Biochemist: The target is the hemerythrin-like domain-containing protein from Bacteroidota, and the binder is a small helical minibinder.
Target sequence: MVKKVNPKSSRDENLYVFSHEHHHGLIFAVRLRKAHQADAETLKRYIKDFWEDSLDTHFNNEENSFLNYLTDVELKHRFLSEHKQIRDLFKDIDECDDDIVKKSKQFGVLINDHIRFEERILFPWLQENLTSEELKQIGSSLEDTDVCSHTYSPRFWEK
Starting binder sequence: MEYTLEELVEEHVEAVREKLKEYEEKGRKIDKDDAFELLLEVQAGNPKLSYLYYKYDYDFLDDLAEKVFEKADEDDEGISPEEFLEEFEKAL

Here is the predicted structure of the unmutated complex.
């Protein structure tokens, strides 16, 4: 008997690289829900390492790939605004020493919510509003992104 | 397609079982956040299992984690690995 799995989404193959990176971003974000189990130095290093390994490149690639196609003014504004909010909070965490546990939890929330915006709203809009050739252009420009090789220590999210 | 749904489900269950050995060895319980992270890690580490994720999106994973924890909402410390695996298999 085939088990019941209810498939609801058909993500375009040319967006798979971004959705794969979002997968790791969600892992990163859920770990930050347990930021209270770490000291500030550990959190700053963890966030900076993931920024350098994945997030910085991910946001740059999204902007380079999507901006010319985002003809919907409100979607474009939200996309850029959320990237700015995330970049600003990263910089604050990296450069300041106050409230790092609280800010780290906030950072996780921003990352989680932004990823869900892109997966639930932005990517479906791109799939519906771009031609197959335009989607292929996005997919072909992203072949060398690899986000899954770094391990992070100490594992503060584990009890 | 190179894989049947049955093959992917079997591999998914086995990967989760292997990951849960870490929790058993450490005497850890699994809360809702642990479950979400565990499912994401298992799927991210295996190209076959990532196919389920890319096709079925994050709402599927949220629903699965919520379904597993319907019965554990009175225990704020989480559930055992054995309880998690049992509920995970039912949810599939």
């Amino acid at each position: 008997m085939v088990k019941k799995v209810n498939p609801k989404s058909s993500r375009d193959e040319n967006l798979y690289v971004f959705s794969h990176e979002h997968h790791h971003g969600l892992i990163f974000a859920v770990r930050l829900r347990k930021a209270h189990q770490a000291d500030a130095e550990t959190l700053k290093r963890y966030i900076k390492d993931f920024w350098e390994d994945s997030l910085d490149t991910h946001f740059n690639n999204e902007e380079n790939s999507f901006l010319n196609y985002l003809t919907d003014v409100e979607l474009k504004h939200r996309f850029l605004s959320e990237h700015k909010q995330i970049r600003d909070l990263f910089k604050d965490i990296d450069e300041c020493d106050d409230d790092i546990v609280k800010k780290s939890k906030q950072f996780g929330v921003l990352i989680n919510d932004h990823i869900r915006f892109e997966e639930r709203i932005l990517f479906p809009w791109l799939q519906e509003n771009l031609t197959s050739e335009e989607l292929k252009q996005i997919g072909s420009s992203l072949e060398d992104t690899d986000v899954c090789s770094h391990t992070y220590s100490p594992r503060f999210w584990e009890k | 397609m190179e894989y049947t749904l049955e093959e992917l489900v079997e591999e998914h269950v086995e990967a989760v079982r292997e990951k849960l050995k870490e929790y058993e060895e450490k005497g850890r319980k699994i809360d809702k956040d642990d479950a979400f992270e565990l499912l994401l890690e298992v799927q991210a580490g295996n190209p076959k299992l990532s196919y389920l994720y890319y096709k079925y999106d994050y709402d599927f994973l949220d629903d699965l984690a919520e379904k597993v924890f319907e019965k554990a909402d009175e225990d704020d410390e989480g559930i055992s690995p054995e309880e998690f695996l049992e509920e995970f298999e039912k949810a599939l």
Both the structures and the verdicts on binding here are computed, with interfaces scored on predicted complexes; none of it is measured.

Biochemist: What are aspartate 31 to methionine and tyrosine 58 to glutamine, both in binder loops, likely to do to binding?

Structural biologist: Likely diminish it, and by a large margin. In the starting design, Asp31 forms salt bridges with target Lys34 and Lys159. The Tyr58 side chain hydrogen-bonds to the backbone of target Ser19 and packs on Leu26 and Glu119. With both edits the model no longer settles on a trustworthy arrangement, so new contacts can't be read. Methionine has no charge to offer two lysines, which probably hurts, but the edits aren't separated. The starting design remains the running best.

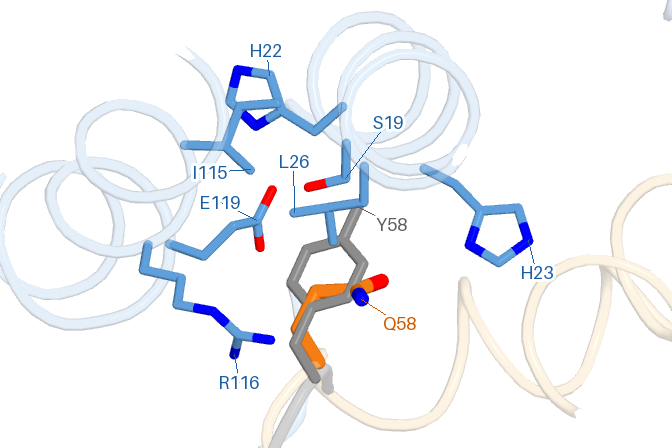
Close-up of tyrosine 58 to glutamine, with the old side chain in gray, the new one in orange and target residues, including Ser19, Leu26 and Glu119, in blue. Dashes in these pictures mark polar contacts in a single prediction; only those that persist from model to model count as bonds in the text.

Biochemist: Do aspartate 33 to threonine, in helix 2, and aspartate 57 to asparagine, in a loop, favour or disfavour binding to the target?

Structural biologist: Together they are predicted to disfavour it. Asp33 packs on target Arg33 and forms a salt bridge with it. Thr33 still packs there, and on Lys34, but the salt bridge is gone. Position 57 has no steady contact before the edit, and Asn57 only grazes target Lys8. The likeliest reason is the lost charge pairing at Arg33. Neither edit is kept.

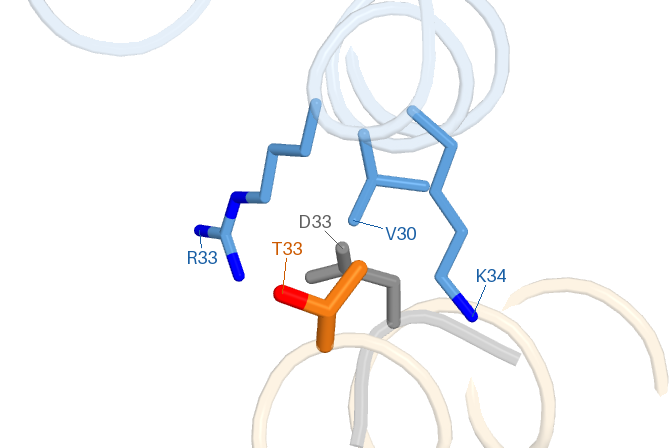
Close-up of aspartate 33 to threonine, with target Val30, Arg33 and Lys34.

Biochemist: Next, three edits: aspartate 31 to glutamate, alanine 44 to arginine in helix 2, and aspartate 59 to leucine in helix 4. What is the consequence for target engagement?

Structural biologist: Probably much weaker engagement. Before the edits, Asp31 pairs with target Lys34 and Lys159, Ala44 packs on His23, and Asp59 forms a salt bridge with Arg120. Afterwards the predicted complex is too uncertain to interpret. Leucine can't replace the charge facing Arg120, and arginine is far bulkier than alanine; either could contribute, but this design can't apportion blame. The running best is unchanged.

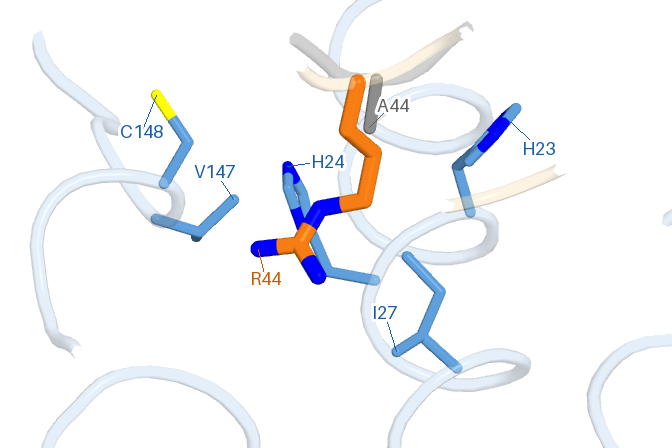
Close-up of alanine 44 to arginine, laid onto the earlier design's pose, with target His23, His24 and Ile27 among the residues drawn.

Biochemist: Do glutamine 43 to valine in helix 2, serine 50 to arginine in helix 3, and tyrosine 58 to valine in the loop reduce the binder's affinity for the target?

Structural biologist: No, predicted affinity increases. Val43 packs on target His23, which Gln43 only brushed, and Arg50 packs on His20, where Ser50 had no steady contact. Val58 keeps its packing on Leu26 but gives up the hydrogen bond to Ser19 and the contact with Glu119. Ala44 also loses its packing on His23. The new packing at positions 43 and 50 plausibly outweighs those losses, though the edits are untested singly. All three carry forward into the new running best.

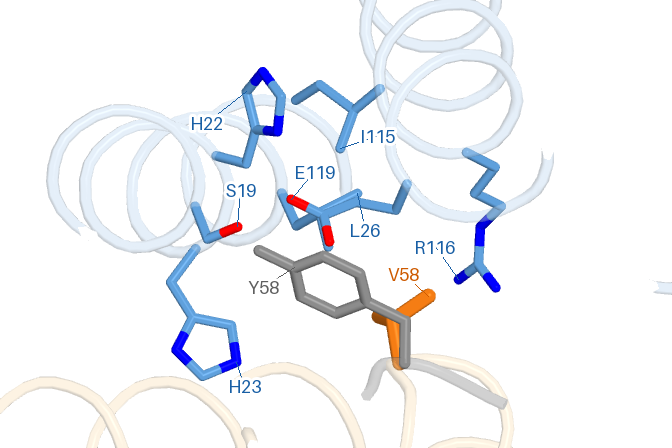
Close-up of tyrosine 58 to valine, with target Ser19, Leu26, Arg116 and Glu119 among the residues drawn.

Biochemist: On that background, what are aspartate 31 to serine and aspartate 62 to isoleucine, the latter in helix 4, likely to do to binding?

Structural biologist: Likely diminish it severely. Asp31 holds target Lys34 and Lys159 through salt bridges, and Asp62 does the same with Arg116. Neither serine nor isoleucine carries a charge, so both sites lose their means of pairing with basic residues, a reasonable explanation for the fall. The edited complex isn't predicted reliably enough to show what replaces those contacts. Both edits are dropped.

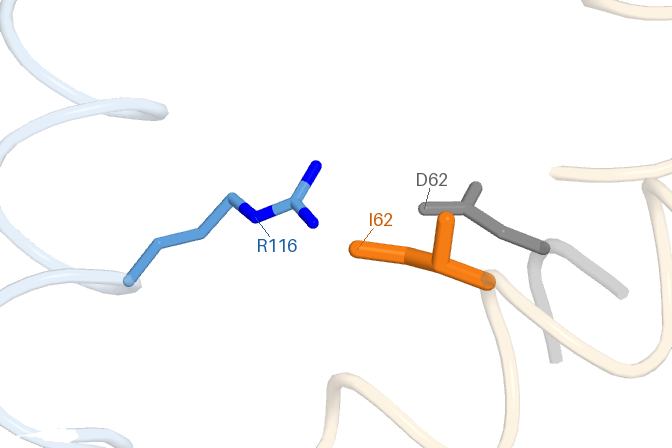
Close-up of aspartate 62 to isoleucine, with target Arg116.

Biochemist: Do lysine 26 to proline, in helix 1, and arginine 28 to aspartate, in the loop after it, favour or disfavour binding?

Structural biologist: They are predicted to disfavour it. Lys26 and Arg28 both form salt bridges with target Glu158, although Lys26 also lies near the like-charged Arg155. Pro26 and Asp28 have no steady target contact. Leu5 gains packing on target Lys3, evidently too little to compensate. Losing the positive charges that face Glu158 is the probable cause. The running best stands.

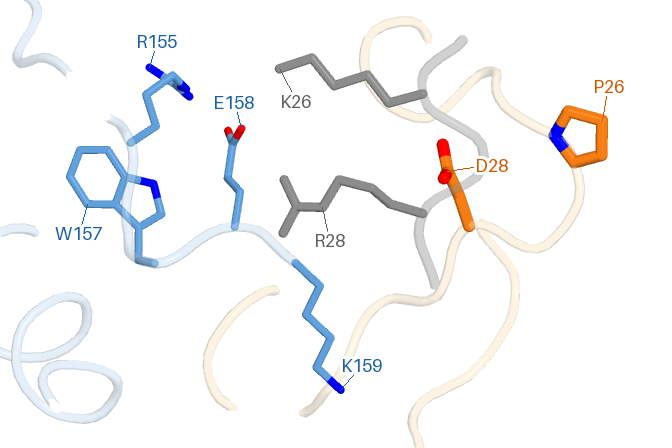
Close-up of lysine 26 to proline and arginine 28 to aspartate, with target Arg155, Trp157, Glu158 and Lys159.

Biochemist: What would lysine 26 to glutamate and aspartate 62 to lysine do to target engagement?

Structural biologist: Probably much weaker engagement. Both edits reverse a charge. Glu26 now sits near target Glu158, its former partner's partner in charge, and Lys62 merely grazes Arg116, which Asp62 had held in a salt bridge. Asp33 also loses packing on Val30. Like charges facing each other at two sites is the likely reason. Neither edit is carried forward.

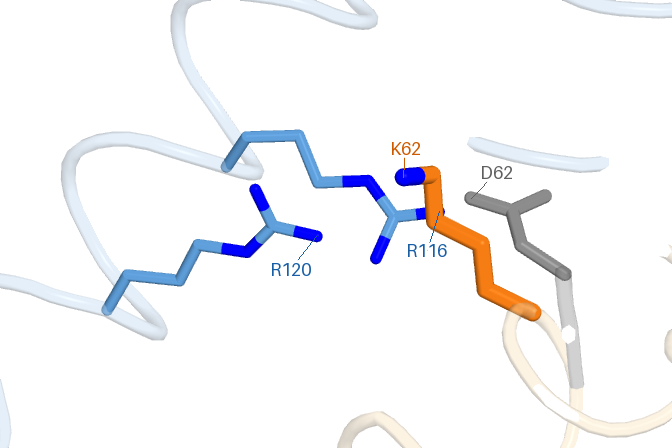
Close-up of aspartate 62 to lysine, with target Arg116 and Arg120.

Biochemist: Do leucine 40 to phenylalanine, in helix 2, and tyrosine 54 to lysine, in helix 3, reduce affinity?

Structural biologist: Yes, predicted affinity decreases. Phe40 packs on the same target residues as Leu40: His23, Leu26 and Ile27. At position 54, packing on target Tyr16 gives way to glancing contact with Ser10, Arg11 and Tyr16. Asp62 gains a salt bridge with Arg120, and Lys26 moves away from Arg155, yet the design still falls short. Lysine has no aromatic ring to set against Tyr16, which may explain it. The running best stays.

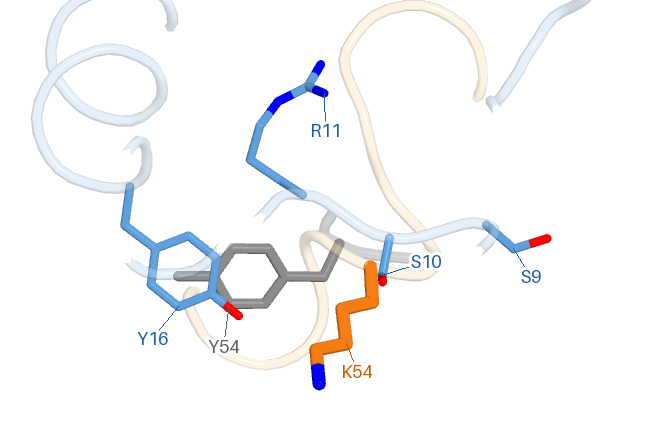
Close-up of tyrosine 54 to lysine, with target Ser9, Ser10, Arg11 and Tyr16.

Biochemist: Aspartate 31 to glutamate returns, now with glutamate 77 to serine in a loop. What are they likely to do to binding?

Structural biologist: Likely diminish it. Glu31 keeps the negative charge but has no steady target contact, so the salt bridges with Lys34 and Lys159 disappear. Glu77 only brushed Lys159, and Ser77 doesn't reach the target. The lost pairing at position 31 is the larger change in contacts and the likelier cause; the extra length of glutamate may not suit this spot. Neither edit is kept.

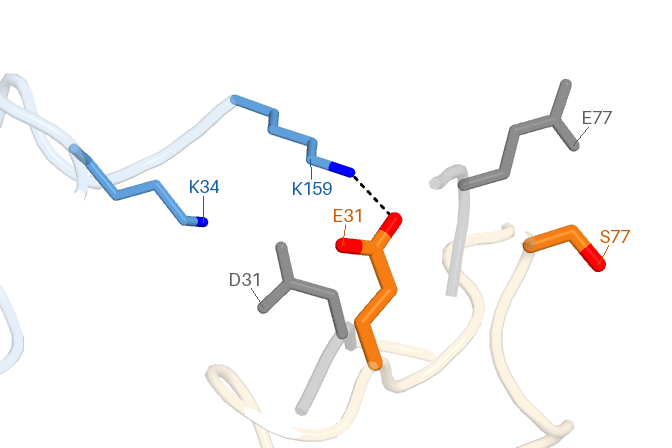
Close-up of aspartate 31 to glutamate and glutamate 77 to serine, with target Lys34 and Lys159.

Biochemist: Do aspartate 31 to tyrosine, alanine 44 to leucine and arginine 50 to leucine favour or disfavour binding?

Structural biologist: They are predicted to disfavour it strongly. Before the edits, Asp31 pairs with target Lys34 and Lys159, Arg50 packs on His20, and Ala44 lightly touches His20, His23, His24 and Ile27. The edited complex has no dependable predicted arrangement. Tyrosine lacks the charge that suits the two lysines, a likely contributor, but the separate effects of the leucines remain unknown. The running best is unchanged.

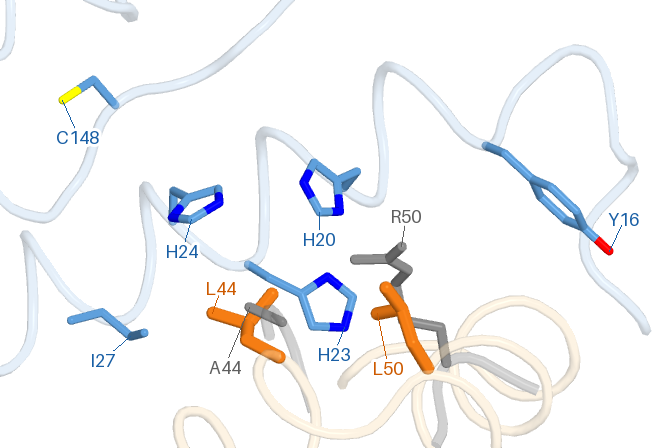
Close-up of alanine 44 to leucine and arginine 50 to leucine, with target His20, His23, His24 and Ile27 among the residues drawn.

Biochemist: What follows for engagement from lysine 55 to phenylalanine in helix 3, with aspartate 59 to threonine and leucine 61 to valine in helix 4?

Structural biologist: Probably no real change in engagement. The binder shifts on the target. Asp59's salt bridges with Arg116 and Arg120 are replaced by Thr59 packing on Arg116 and Glu119 and hydrogen-bonding to Arg120. The backbones of Phe55 and Tyr53 gain hydrogen bonds to Lys8, while Leu61's faint touch on His23 vanishes. Elsewhere, Phe36 gains packing on Arg33 and Glu37 on Trp157, but Lys26 and Arg28 lose Glu158. Gains and losses may simply offset. These edits are not adopted.

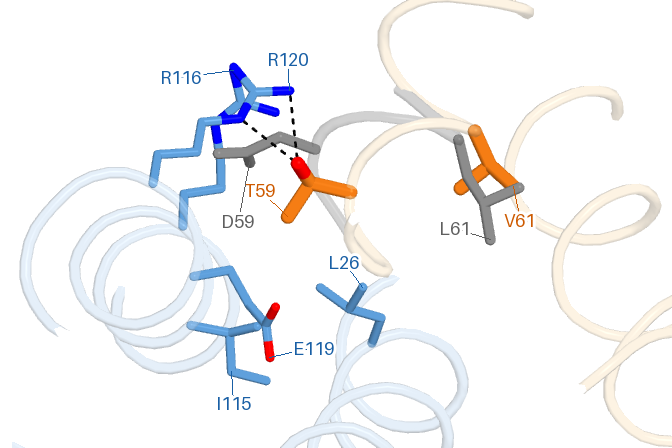
Close-up of aspartate 59 to threonine and leucine 61 to valine, with the old binder laid onto the new pose and target Leu26, Arg116, Glu119 and Arg120 among the residues drawn.

Biochemist: Do valine 9 to asparagine, in helix 1, and glutamate 83 to valine, in helix 5, reduce the binder's affinity?

Structural biologist: No, predicted affinity increases. Neither position has a steady target contact before or after its edit, so the contacts don't explain the gain, nor which edit matters. Both carry forward into the new running best.

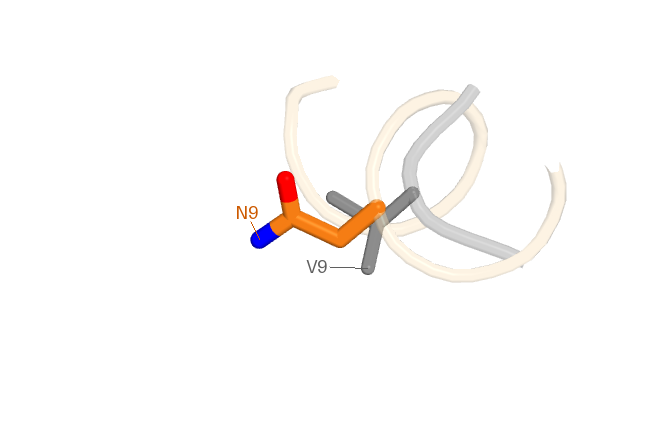
Close-up of valine 9 to asparagine, with no target residue close enough to be drawn.

Biochemist: What are glutamate 6 to isoleucine, in helix 1, and glutamate 37 to lysine, in helix 2, likely to do?

Structural biologist: Likely diminish binding by a wide margin. Glu37 packs on target Val30 and Arg31, forms a salt bridge with Arg31 and hydrogen-bonds to Trp157. Lys37 packs only on Ile27. Position 6 touches nothing steadily either way. Asp34 loses its salt bridge with Lys34 and Val43 its packing on His23, while Tyr3 gains packing on Val5 and Asn6, and Ala44 on His23. A positive charge is a poor match for Arg31, the probable main problem. The running best stays.

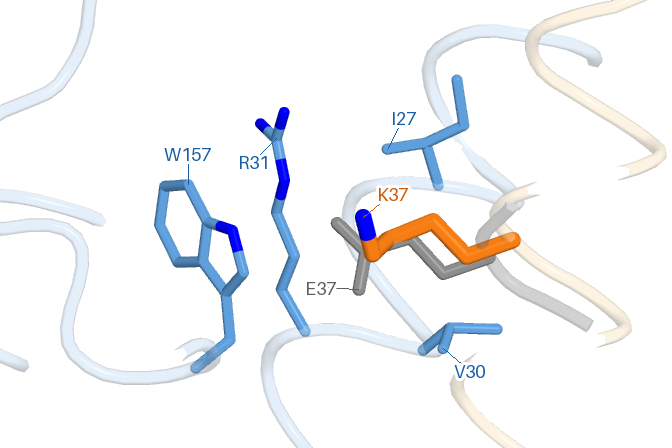
Close-up of glutamate 37 to lysine, with target Ile27, Val30, Arg31 and Trp157.

Biochemist: Do glutamate 2 to tyrosine, near the start of the chain, glutamate 37 to tyrosine and leucine 40 to valine favour or disfavour binding?

Structural biologist: They are predicted to disfavour it strongly. Glu2 forms a salt bridge with target Lys4, Glu37 makes its contacts with Val30, Arg31 and Trp157, and Leu40 packs on Leu26 and Ile27. The prediction for the edited complex is too unsure to show new contacts. Two acids facing basic residues are lost, which may be why, though the smaller valine could also matter. None of the edits is retained.

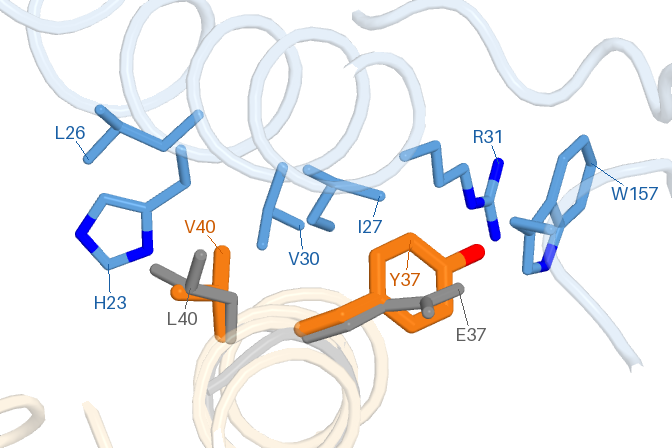
Close-up of glutamate 37 to tyrosine and leucine 40 to valine, laid onto the earlier design's pose, with target His23, Leu26, Ile27, Arg31 and Trp157 among the residues drawn.

Biochemist: What would lysine 26 to aspartate and aspartate 62 to glutamine do to engagement?

Structural biologist: Probably weaker engagement. Asp26 has no steady target contact, so the salt bridge with Glu158 is lost. Gln62 still packs on Arg116 and hydrogen-bonds to it, but without a charge. The binder shifts, and Tyr54 loses its packing on Tyr16. Weaker charge pairing at both edited sites is a fair inference. The running best remains.

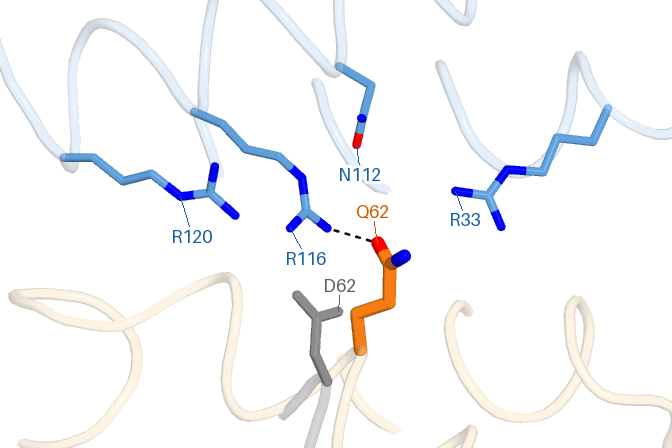
Close-up of aspartate 62 to glutamine, with target Arg33, Asn112, Arg116 and Arg120.

Biochemist: Do glutamate 41 to valine, in helix 2, and tyrosine 54 to phenylalanine, in helix 3, reduce affinity?

Structural biologist: No, predicted affinity increases. Val41 keeps the packing on target Ile27 but gives up Glu41's salt bridge with Arg31. Phe54 keeps the packing on Tyr16 and Ser19, although the backbone hydrogen bond with Arg11 is lost, as is Arg28's salt bridge with Glu158. Apolar side chains may suit these packing sites well enough to outweigh the lost polar contacts; the edits aren't separated. Both join the running best.

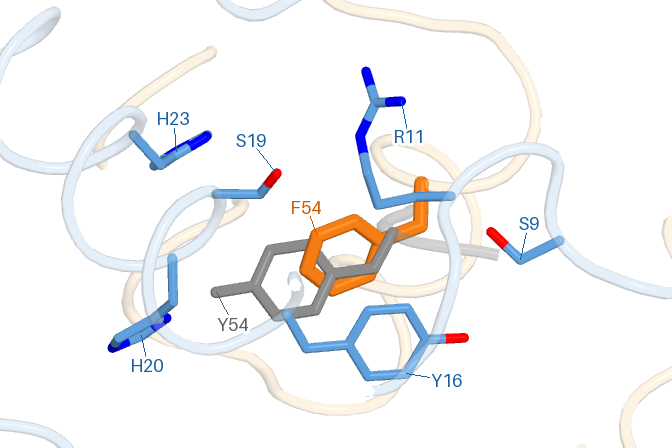
Close-up of tyrosine 54 to phenylalanine, with target Arg11, Tyr16, Ser19 and His20 among the residues drawn.

Biochemist: What are leucine 40 to tyrosine, alanine 44 to leucine and valine 58 to histidine likely to do to binding?

Structural biologist: Likely nothing much. Tyr40 keeps Leu40's backbone hydrogen bond to target His23 and its packing on His23, Leu26 and Ile27, then adds packing on Val30 and a hydrogen bond to Arg116. Leu44 packs on His23, His24 and Ile27, which Ala44 only touched. His58 exchanges packing on Arg116, Glu119 and Arg120 for packing on Leu26 and a hydrogen bond to His23. The binder shifts, and the new contacts may just balance the old. The edits are not carried forward.

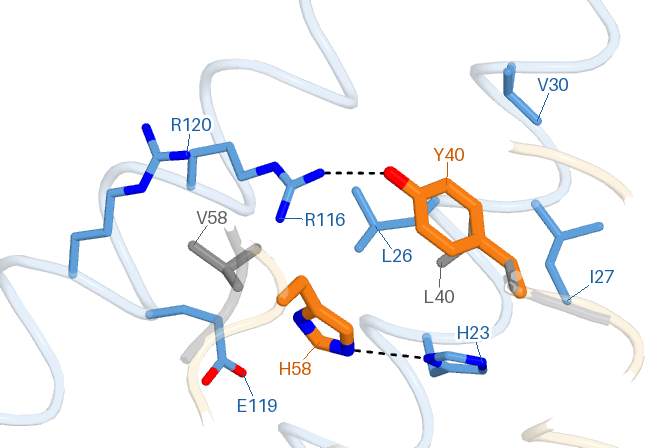
Close-up of leucine 40 to tyrosine and valine 58 to histidine, with target His23, Leu26, Val30, Arg116 and Glu119 among the residues drawn.

Biochemist: Which design is the overall best, then?

Structural biologist: The one that entered that last comparison. It combines valine at 41, 43, 58 and 83, arginine at 50, asparagine at 9 and phenylalanine at 54, and its predicted binding is far better than the starting design's.
Final binder sequence: MEYTLEELNEEHVEAVREKLKEYEEKGRKIDKDDAFELLLVVVAGNPKLRYLYFKYDVDFLDDLAEKVFEKADEDDEGISPEVFLEEFEKAL

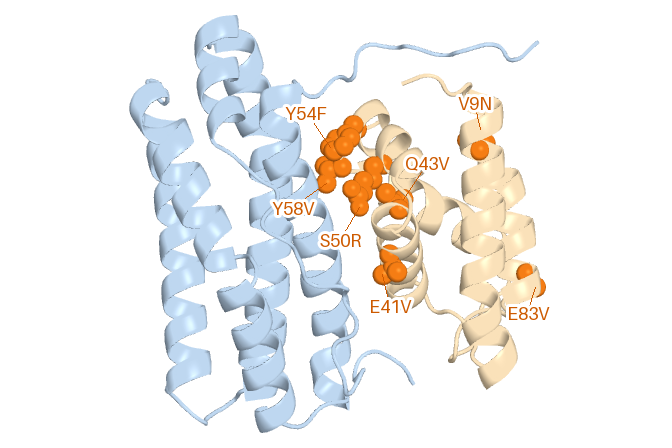
The whole final complex, with the target in pale blue, the binder in pale orange and the side chains that differ from the start as orange spheres.

Biochemist: What does this target want from a binder?

Structural biologist: The predictions favor acids against its basic surface: Asp31 and Asp34 for Lys34, Asp33 for Arg33, Glu37 for Arg31, and Asp59 and Asp62 for Arg116, with Asp59 also reaching Arg120. Every replacement tried at 31, 33, 37 or 62 sits in a weaker design, always alongside other edits. Position 59 looks more tolerant, since threonine appears in a design that holds level. Near Glu158, they favor keeping Lys26 and Arg28 positive.

Between these charged sites, packing matters. Leu40 covers His23, Leu26 and Ile27; tyrosine there also appears in a design that holds level. Val41 and Val43 suit Ile27 and His23, Arg50 packs on His20, and an aromatic residue at 54 suits Tyr16. Valine at 58 belongs to a favorable set, but its own share is unknown.

What to avoid is acid at 26 or 28, lysine at 37, 54 or 62, and, more tentatively, arginine at 44. Even glutamate is a doubtful substitute for Asp31. The gain with asparagine 9 and valine 83 is a reminder that direct contacts don't account for everything.